Researcher: The target is an ASCH domain-containing protein from Cyanophyceae.

Target sequence: MEINYPTNLKAISIHAPFAYAICLGLKREEYRTQPTKRRGWVLVHASLSKASDEYFTTYNINPSTVKRGAIIGAVKINGCTGSVGNWAYQLDTPVLFEQPIEEVKGKQAIFWGANSQELQFAFTLASQQIAKFLNTKELS

Starting minibinder: ERFELERFKSRREMFRYLFRLFRELQQRIQANGFTEESEELLQRIQRLYREYARSADEEDRQQ

Backbone model:
């Protein structure tokens, strides 16, 4: 049994306050110590970590509405600025999914792909939500 | 609201059912574009996937 999933699609794991801020369009940069040449769509995965939870109030995000261990949305990377040790991935076209894809464990890499049939199905669902967003945006 | 997947005897059978629904969704979108019917099917698939994923997590916690 095979799923036709987008093999180049990757996810990035981010602490929940920043993950939600990104998908809501409140935060337009993601900071990392390494640069990236990746451009286009990436899935935003809210990690299980609670380390940055004080930042929910900064973005007026209600913590009770948050899903963790979940693909909550997507965003496009359109650039990378900065210098050695301090890089900002430039983001646009944020999407917050109406139905987050829950029960998804993150991976150690900055950008990680689907290495199981279940995760491939999850990525395929996420790509359909991106396609739906683009179709709705075109019609509005 | 238990759960179209409850009738299946294994997680493999549950996943096969989800896969068939997703194939149907892709065919409908290809033939008719994004419609109210395809939206409803997508939302159904996502609800069922959440149930499928929760069942795996519950089994792992119990073992």
């Amino acid at each position: 049994m095979e799923i036709n999933y987008p093999t180049n699609l990757k996810a990035i794991s981010i602490h929940a306050p920043f993950a939600y801020a990104i998908c809501l369009g409140l935060k337009r940069e993601e900071y990392r110590t390494q640069p990236t040449k990746r451009r286009g769509w990436v899935l935003v995965h809210a990690s299980l970590s609670k380390a940055s939870d004080e930042y929910f109030t900064t973005y007026n995000i209600n913590p009770s509405t948050v899903k963790r261990g979940a693909i909550i949305g997507a965003v496009k990377i359109n650039g990378c600025t900065g210098s050695v040790g301090n890089w900002a991935y430039q983001l646009d076209t944020p999407v917050l999914f109406e139905q987050p894809i829950e029960e998804v464990k993150g991976k150690q890499a900055i950008f990680w792909g689907a290495n199981s049939q279940e995760l491939q199905f999850a990525f395929t669902l996420a790509s359909q939500q991106i396609a739906k967003f683009l179709n709705t945006k075109e019609l509005s | 609201e238990r759960f179209e997947l409850e009738r299946f005897k294994s997680r493999r059978e549950m996943f096969r059912y989800l896969f068939r629904l997703f194939r149907e969704l892709q065919q409908r979108i290809q033939a008719n574009g994004f419609t109210e019917e395809s939206e409803e099917l997508l939302q159904r698939i996502q609800r069922l996937y959440r149930e499928y994923a929760r069942s795996a997590d519950e089994e792992d916690r119990q073992q």

Modeller: All structures and changes in binding here are computed, and none has been confirmed by measurement.

Researcher: The first trial is R50->K in the binder's second helix. The starting design has no reliable pose, so R50 has no known partner. Does this reduce affinity?

Modeller: No, predicted affinity seems steady, and the binder still has no settled position. Trading one positive side chain for another probably changes too little. We stay with the starting design.

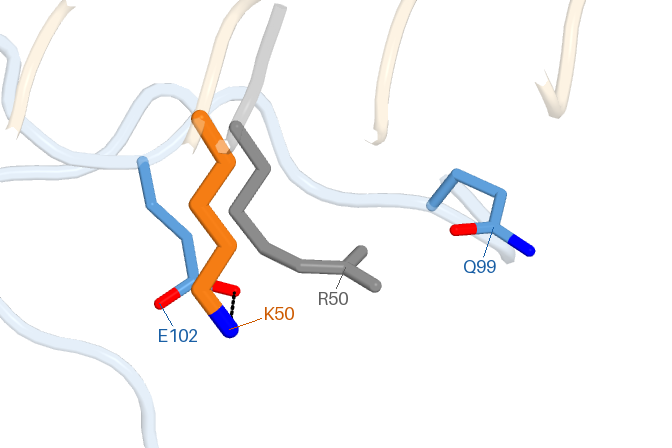
R50->K near target Q99 and E102, with the old side chain gray, the new one orange and target residues blue. These views use one predicted model apiece and draw its polar contacts as dashes; the text goes by what most predictions agree on, which may be fewer bonds.

Researcher: L18, in the binder's first helix, also has no defined contacts. Before I order L18->M, does it hurt binding?

Modeller: No, it is predicted to help greatly. The binder now takes a clear pose, with M18 against target F121. Unbranched, flexible methionine may fit that ring better than leucine. This becomes the best design so far.

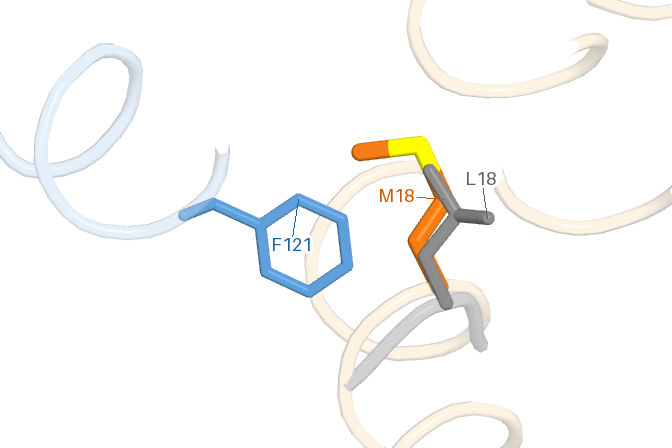
L18->M with target F121.

Researcher: Binder I45, in the second helix, also rests on target F121. If I skip I45->L, would I miss a better binder?

Modeller: No, drop it; predicted binding declines. L45 only grazes target F121 and L125, and binder Q46 loses its hydrogen bond to the backbone of target P100. Leucine is similarly hydrophobic but branches farther from the backbone, so shape seems to matter here.

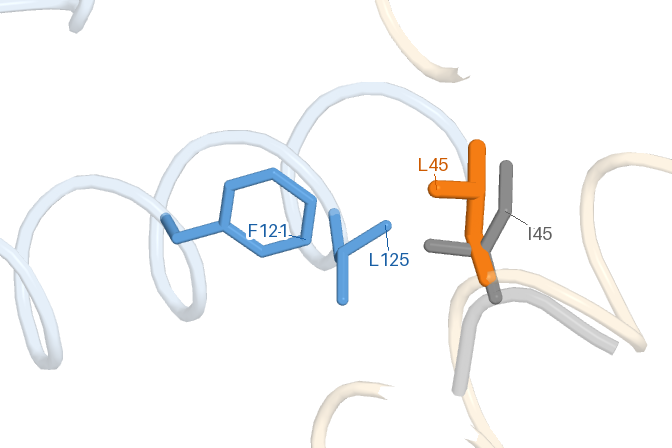
I45->L with target F121 and L125.

Researcher: Further along that helix, A53 lies against target E103. Would you keep A53->K or drop it?

Modeller: Drop it; modelled binding suffers. K53 still touches E103 and adds a salt bridge to target E118. Binder Y49 gains a hydrogen bond to the E118 backbone but leaves target V104. The contacts don't clearly explain the decline, though a long lysine may fit poorly where alanine sat.

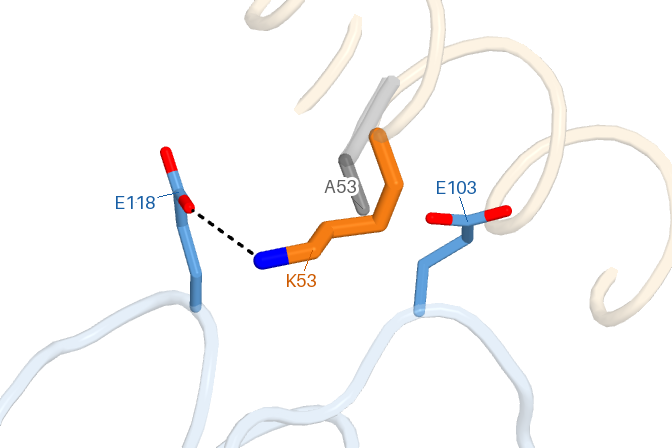
A53->K with target E103 and E118.

Researcher: Binder E39, early in the second helix, makes a salt bridge with target K132 and a hydrogen bond to Q99, and sits near the like-charged E98. Does E39->D reduce affinity?

Modeller: No, predicted affinity increases. D39 keeps the K132 bridge and gives up the Q99 bond, while binder L42 settles against target Q129. The shorter acid also stays clear of E98, which probably eases repulsion. D39 joins M18 in the best design so far.

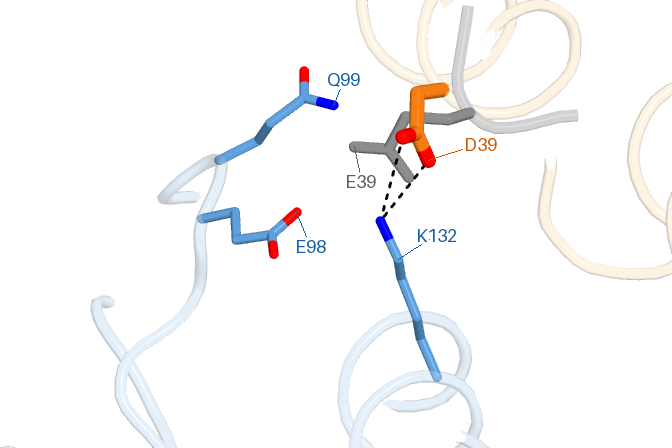
E39->D with target E98, Q99 and K132.

Researcher: Binder R54, late in the second helix, lies along target E103 and forms a salt bridge with it. Would R54->W hurt binding?

Modeller: Yes, binding is predicted to suffer badly, so R54 stays. Tryptophan still touches E103 but cannot pair with its charge, which is the likely cost. Binder L42 also leaves target Q129.

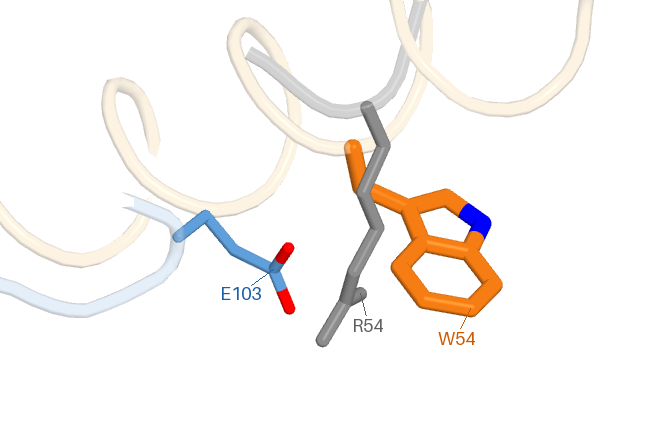
R54->W with target E103.

Researcher: R54->F replaces that same arginine, paired with target E103, with a smaller ring. Would omitting it mean missing a better binder?

Modeller: No, predicted binding falls steeply again. F54 hardly reaches E103, and L42 again loses target Q129. Both rings remove the salt bridge, which suggests that this position needs the positive charge.

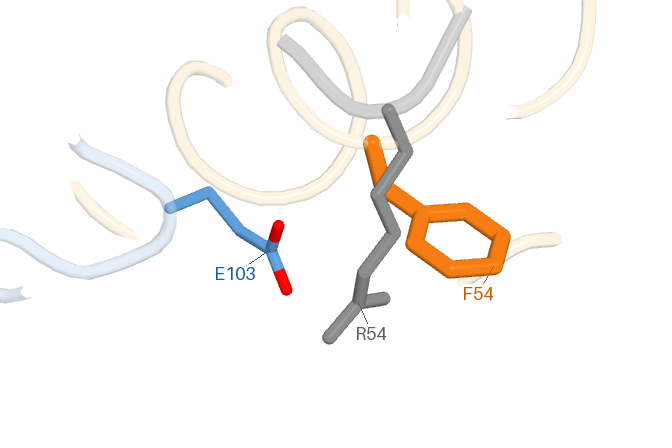
R54->F with target E103.

Researcher: The next trial combines R11->Q, F15->L, F34->Y and A56->I. In the binder's first helix, R11 brushes target E118, and F15 contacts M1, Q117 and F121. Binder F34, in the loop, rests on target A131, K132 and N135, while binder A56 has no lasting partner. Keep or drop?

Modeller: Drop it; computed binding is far weaker. Q11 has no stable contact, L15 retains only target Q117, Y34 retains only K132, and I56 just brushes E118. Binder F19 shifts from target M1 and E2 to F121. Thinner packing at 15 and 34 is a plausible cause, but no substitution can be singled out.

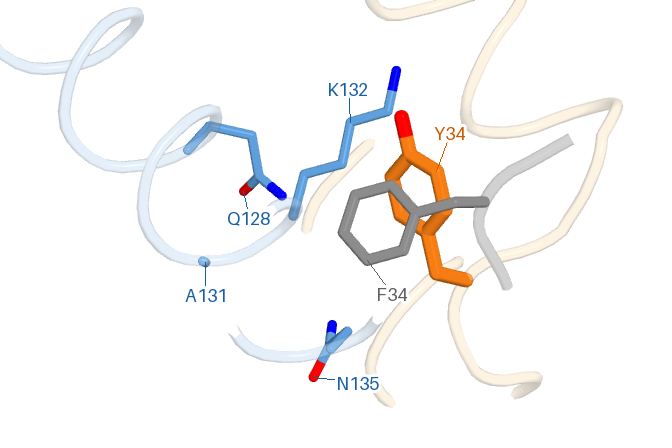
F34->Y with target Q128, A131, K132 and N135.

Researcher: Binder M18 sits against target F121. Does M18->F reduce affinity?

Modeller: Yes, predicted affinity drops sharply, so M18 stays. F18 still meets F121, but its surroundings rearrange. Binder F15 and Y52 gain contact with target E118, and F19 moves from E2 to F121, while binder L42 and Y49 lose target Q129 and V104. The rigid ring may be forcing the helices to sit differently.

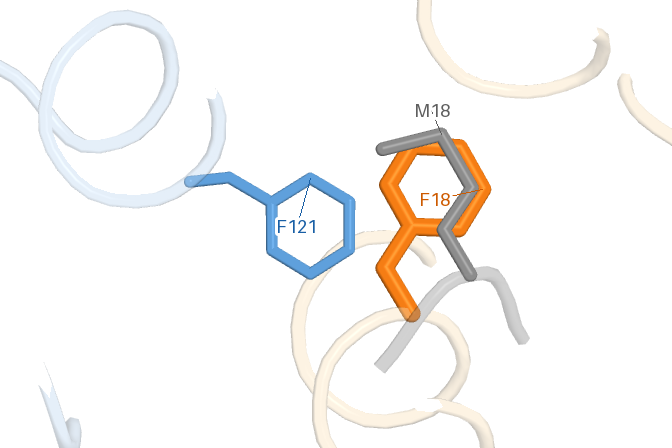
M18->F with target F121.

Researcher: Now take F15->Y, I29->A, D39->E and R50->K together. Binder F15 touches target M1, Q117 and F121, and I29 touches Q128. Binder D39 pairs with target K132, and R50 lies along E102 and E103, pairing with E102. Does the set hurt binding?

Modeller: Yes, severely in the prediction, and we discard it. No reliable pose remains, so there are no new contacts to interpret. The set undoes the helpful E39->D and shortens a packing side chain at 29, but the blame can't be apportioned.

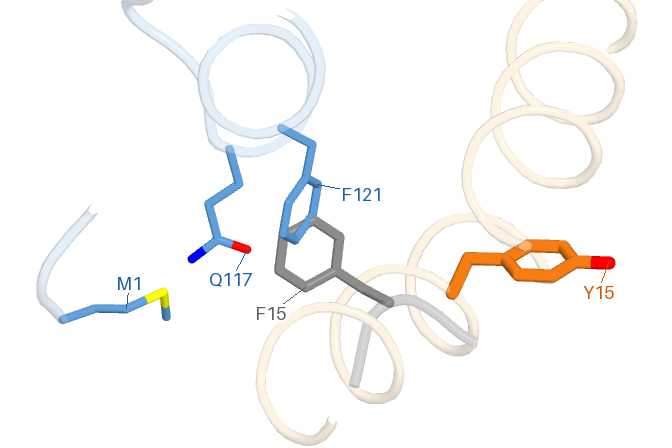
F15->Y with target M1, Q117 and F121.

Researcher: Binder Q46, midway along the second helix, hydrogen-bonds to target Q129 and the backbone of Q99 and P100, and touches L125. Would skipping Q46->T mean missing a better binder?

Modeller: Yes, keep it; it is predicted to bind better. T46 gives up those hydrogen bonds and nestles against target Q99 and I101. Binder I45 gains target L125, though Y49 loses V104. A compact side chain may allow a closer fit that outweighs the lost bonds. The best design so far now carries M18, D39 and T46.

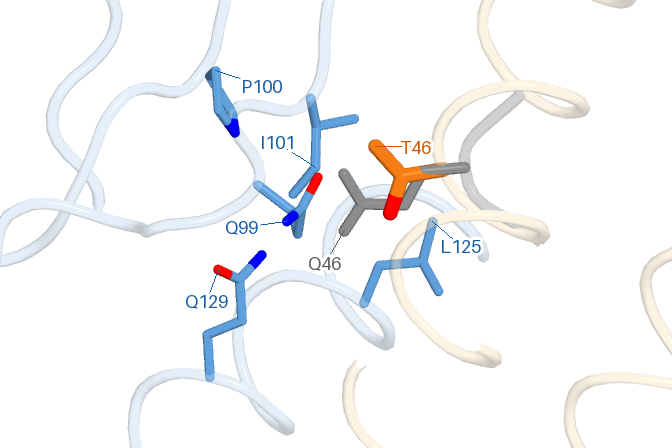
Q46->T with target Q99, P100, I101, L125 and Q129.

Researcher: With T46 in place, binder M18 still contacts target F121. Would you keep M18->F on this background?

Modeller: Drop it; predicted binding declines, though less than before. F18 keeps F121. Binder F15 and F19 pull away from target I3, toward E118 and F121 respectively, and F19 also leaves M1. Binder Y49 regains target V104. On both backgrounds the ring seems to disturb neighbors that methionine accommodates.

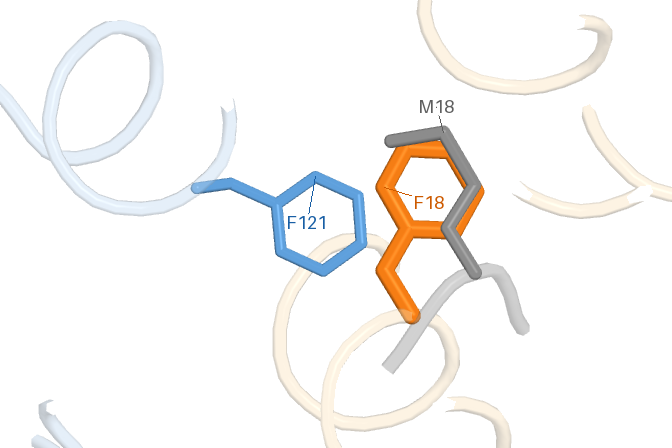
M18->F with target F121.

Researcher: Next come F19->E, F22->M, E40->A and R50->A. In the binder's first helix, F19 covers target M1, E2 and I3, and F22 covers F121, T124 and L125. In the second, E40 has no stable partner, and R50 makes a salt bridge with target E102. Does this combination reduce affinity?

Modeller: No, modelled affinity increases. E19 lies against target I3 and F121, and M22 keeps the old partners of F22 while adding I3. A40 remains free, and A50 only skims target E102 and E103. Binder R23 gains target E2 and I3, and F15 trades I3 for E118, while binder R11 and I29 lose their hold on E118 and Q128.

Replacing bulky rings with flexible chains may let the first helix seat better, although none of these substitutions is isolated. All four enter the best design so far.

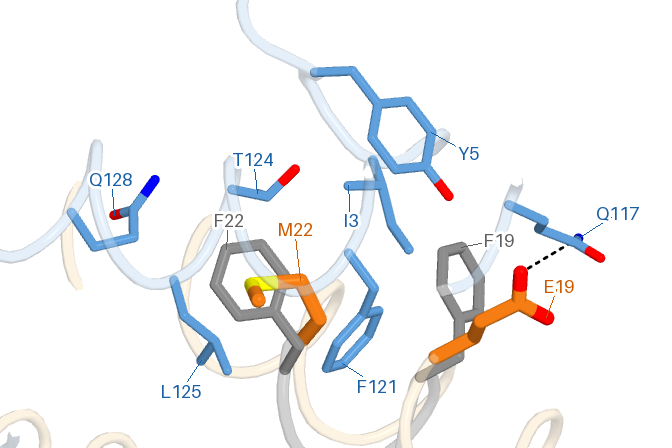
F22->M and F19->E with target I3, Y5, Q117, F121, T124, L125 and Q128.

Researcher: Binder F15 now rests on target Q117, E118 and F121. Before I order F15->W, does it hurt binding?

Modeller: No, it is essentially neutral in the prediction. W15 has the same partners, so the larger ring apparently fits without adding much. Binder Y52 loses its hydrogen bond to target E118, and D39 comes near target E98. We retain F15.

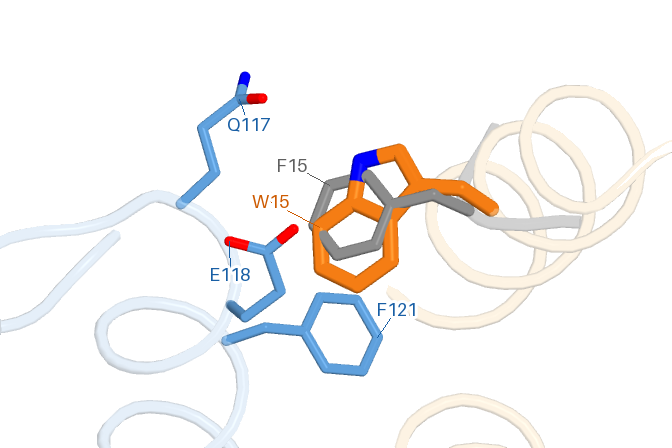
F15->W with target Q117, E118 and F121.

Researcher: Consider F15->Q, F34->Y, D39->E and D57->V. Binder F15 contacts target Q117, E118 and F121, F34 contacts A131, K132 and N135, and D39 pairs with K132. Binder D57, late in the second helix, pairs with target K105 but lies near the like-charged E103. Would dropping this set mean missing a better binder?

Modeller: No, predicted binding declines. Q15 only brushes target Q117, and V57 has no lasting contact. Y34 gains hydrogen bonds to target Q128 but loses N135. E39 keeps K132 yet approaches E98 again, and binder Y52 loses its bond to target E118. Lost ring packing and renewed repulsion could both contribute, but their effects can't be separated.

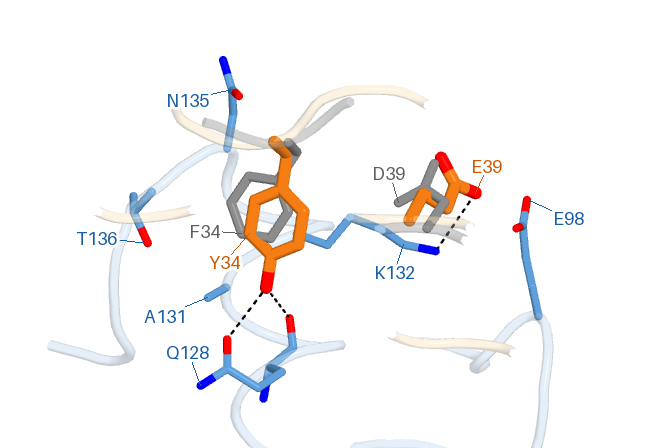
F34->Y and D39->E with target E98, Q128, A131, K132, N135 and T136.

Researcher: Binder D57 still sits between attraction to target K105 and repulsion from E103. Would you keep D57->R or drop it?

Modeller: Either way; computed binding hardly shifts. R57 forms a salt bridge with E103 instead of K105, probably an even trade. D57 stays.

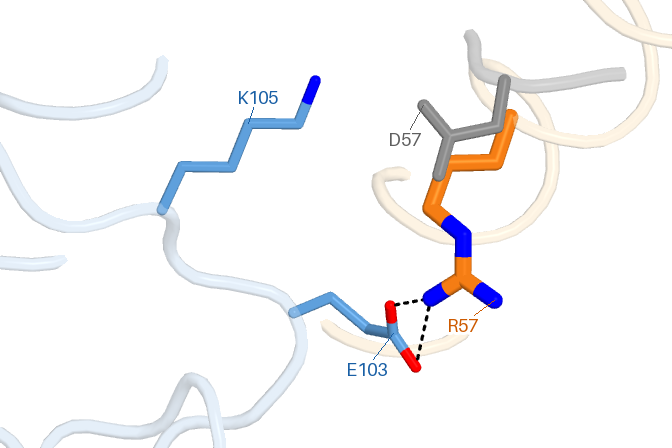
D57->R with target E103 and K105.

Researcher: Which design is best overall?

Modeller: The one carrying L18->M, F19->E, F22->M, E39->D, E40->A, Q46->T and R50->A. It has a well-defined modelled interface and is predicted to bind far better than the start.

Final sequence: ERFELERFKSRREMFRYMERLMRELQQRIQANGFTEESDALLQRITRLYAEYARSADEEDRQQ

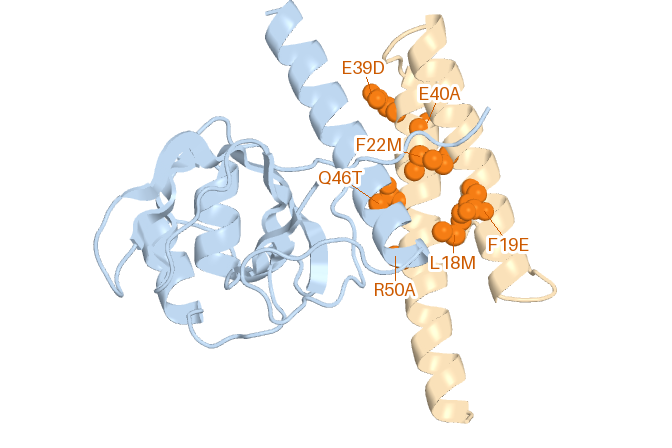
The final complex, with the target pale blue, the binder pale orange and side chains that differ from the start as orange spheres.

Researcher: What does this target want from a binder?

Modeller: The predictions favor well-fitted hydrophobic packing around target F121 and L125. That means methionine at binder position 18, isoleucine at 45, and phenylalanine or tryptophan at 15. Binder M22 and Y49 extend this patch, and loop residue F34 covers target A131, K132 and N135, though none of those three is tested alone. Facing target Q99 through E103, compact side chains are favored: threonine at 46 and alanine at 53.

Around that core, the predictions favor a short acid at binder 39, reaching target K132 while avoiding E98, and arginine at 54 for target E103. Position 57 accepts either aspartate or arginine. They argue against phenylalanine at 18, leucine at 45, lysine at 53 and aromatic rings at 54. An added salt bridge or hydrogen bond does not by itself mean better predicted binding.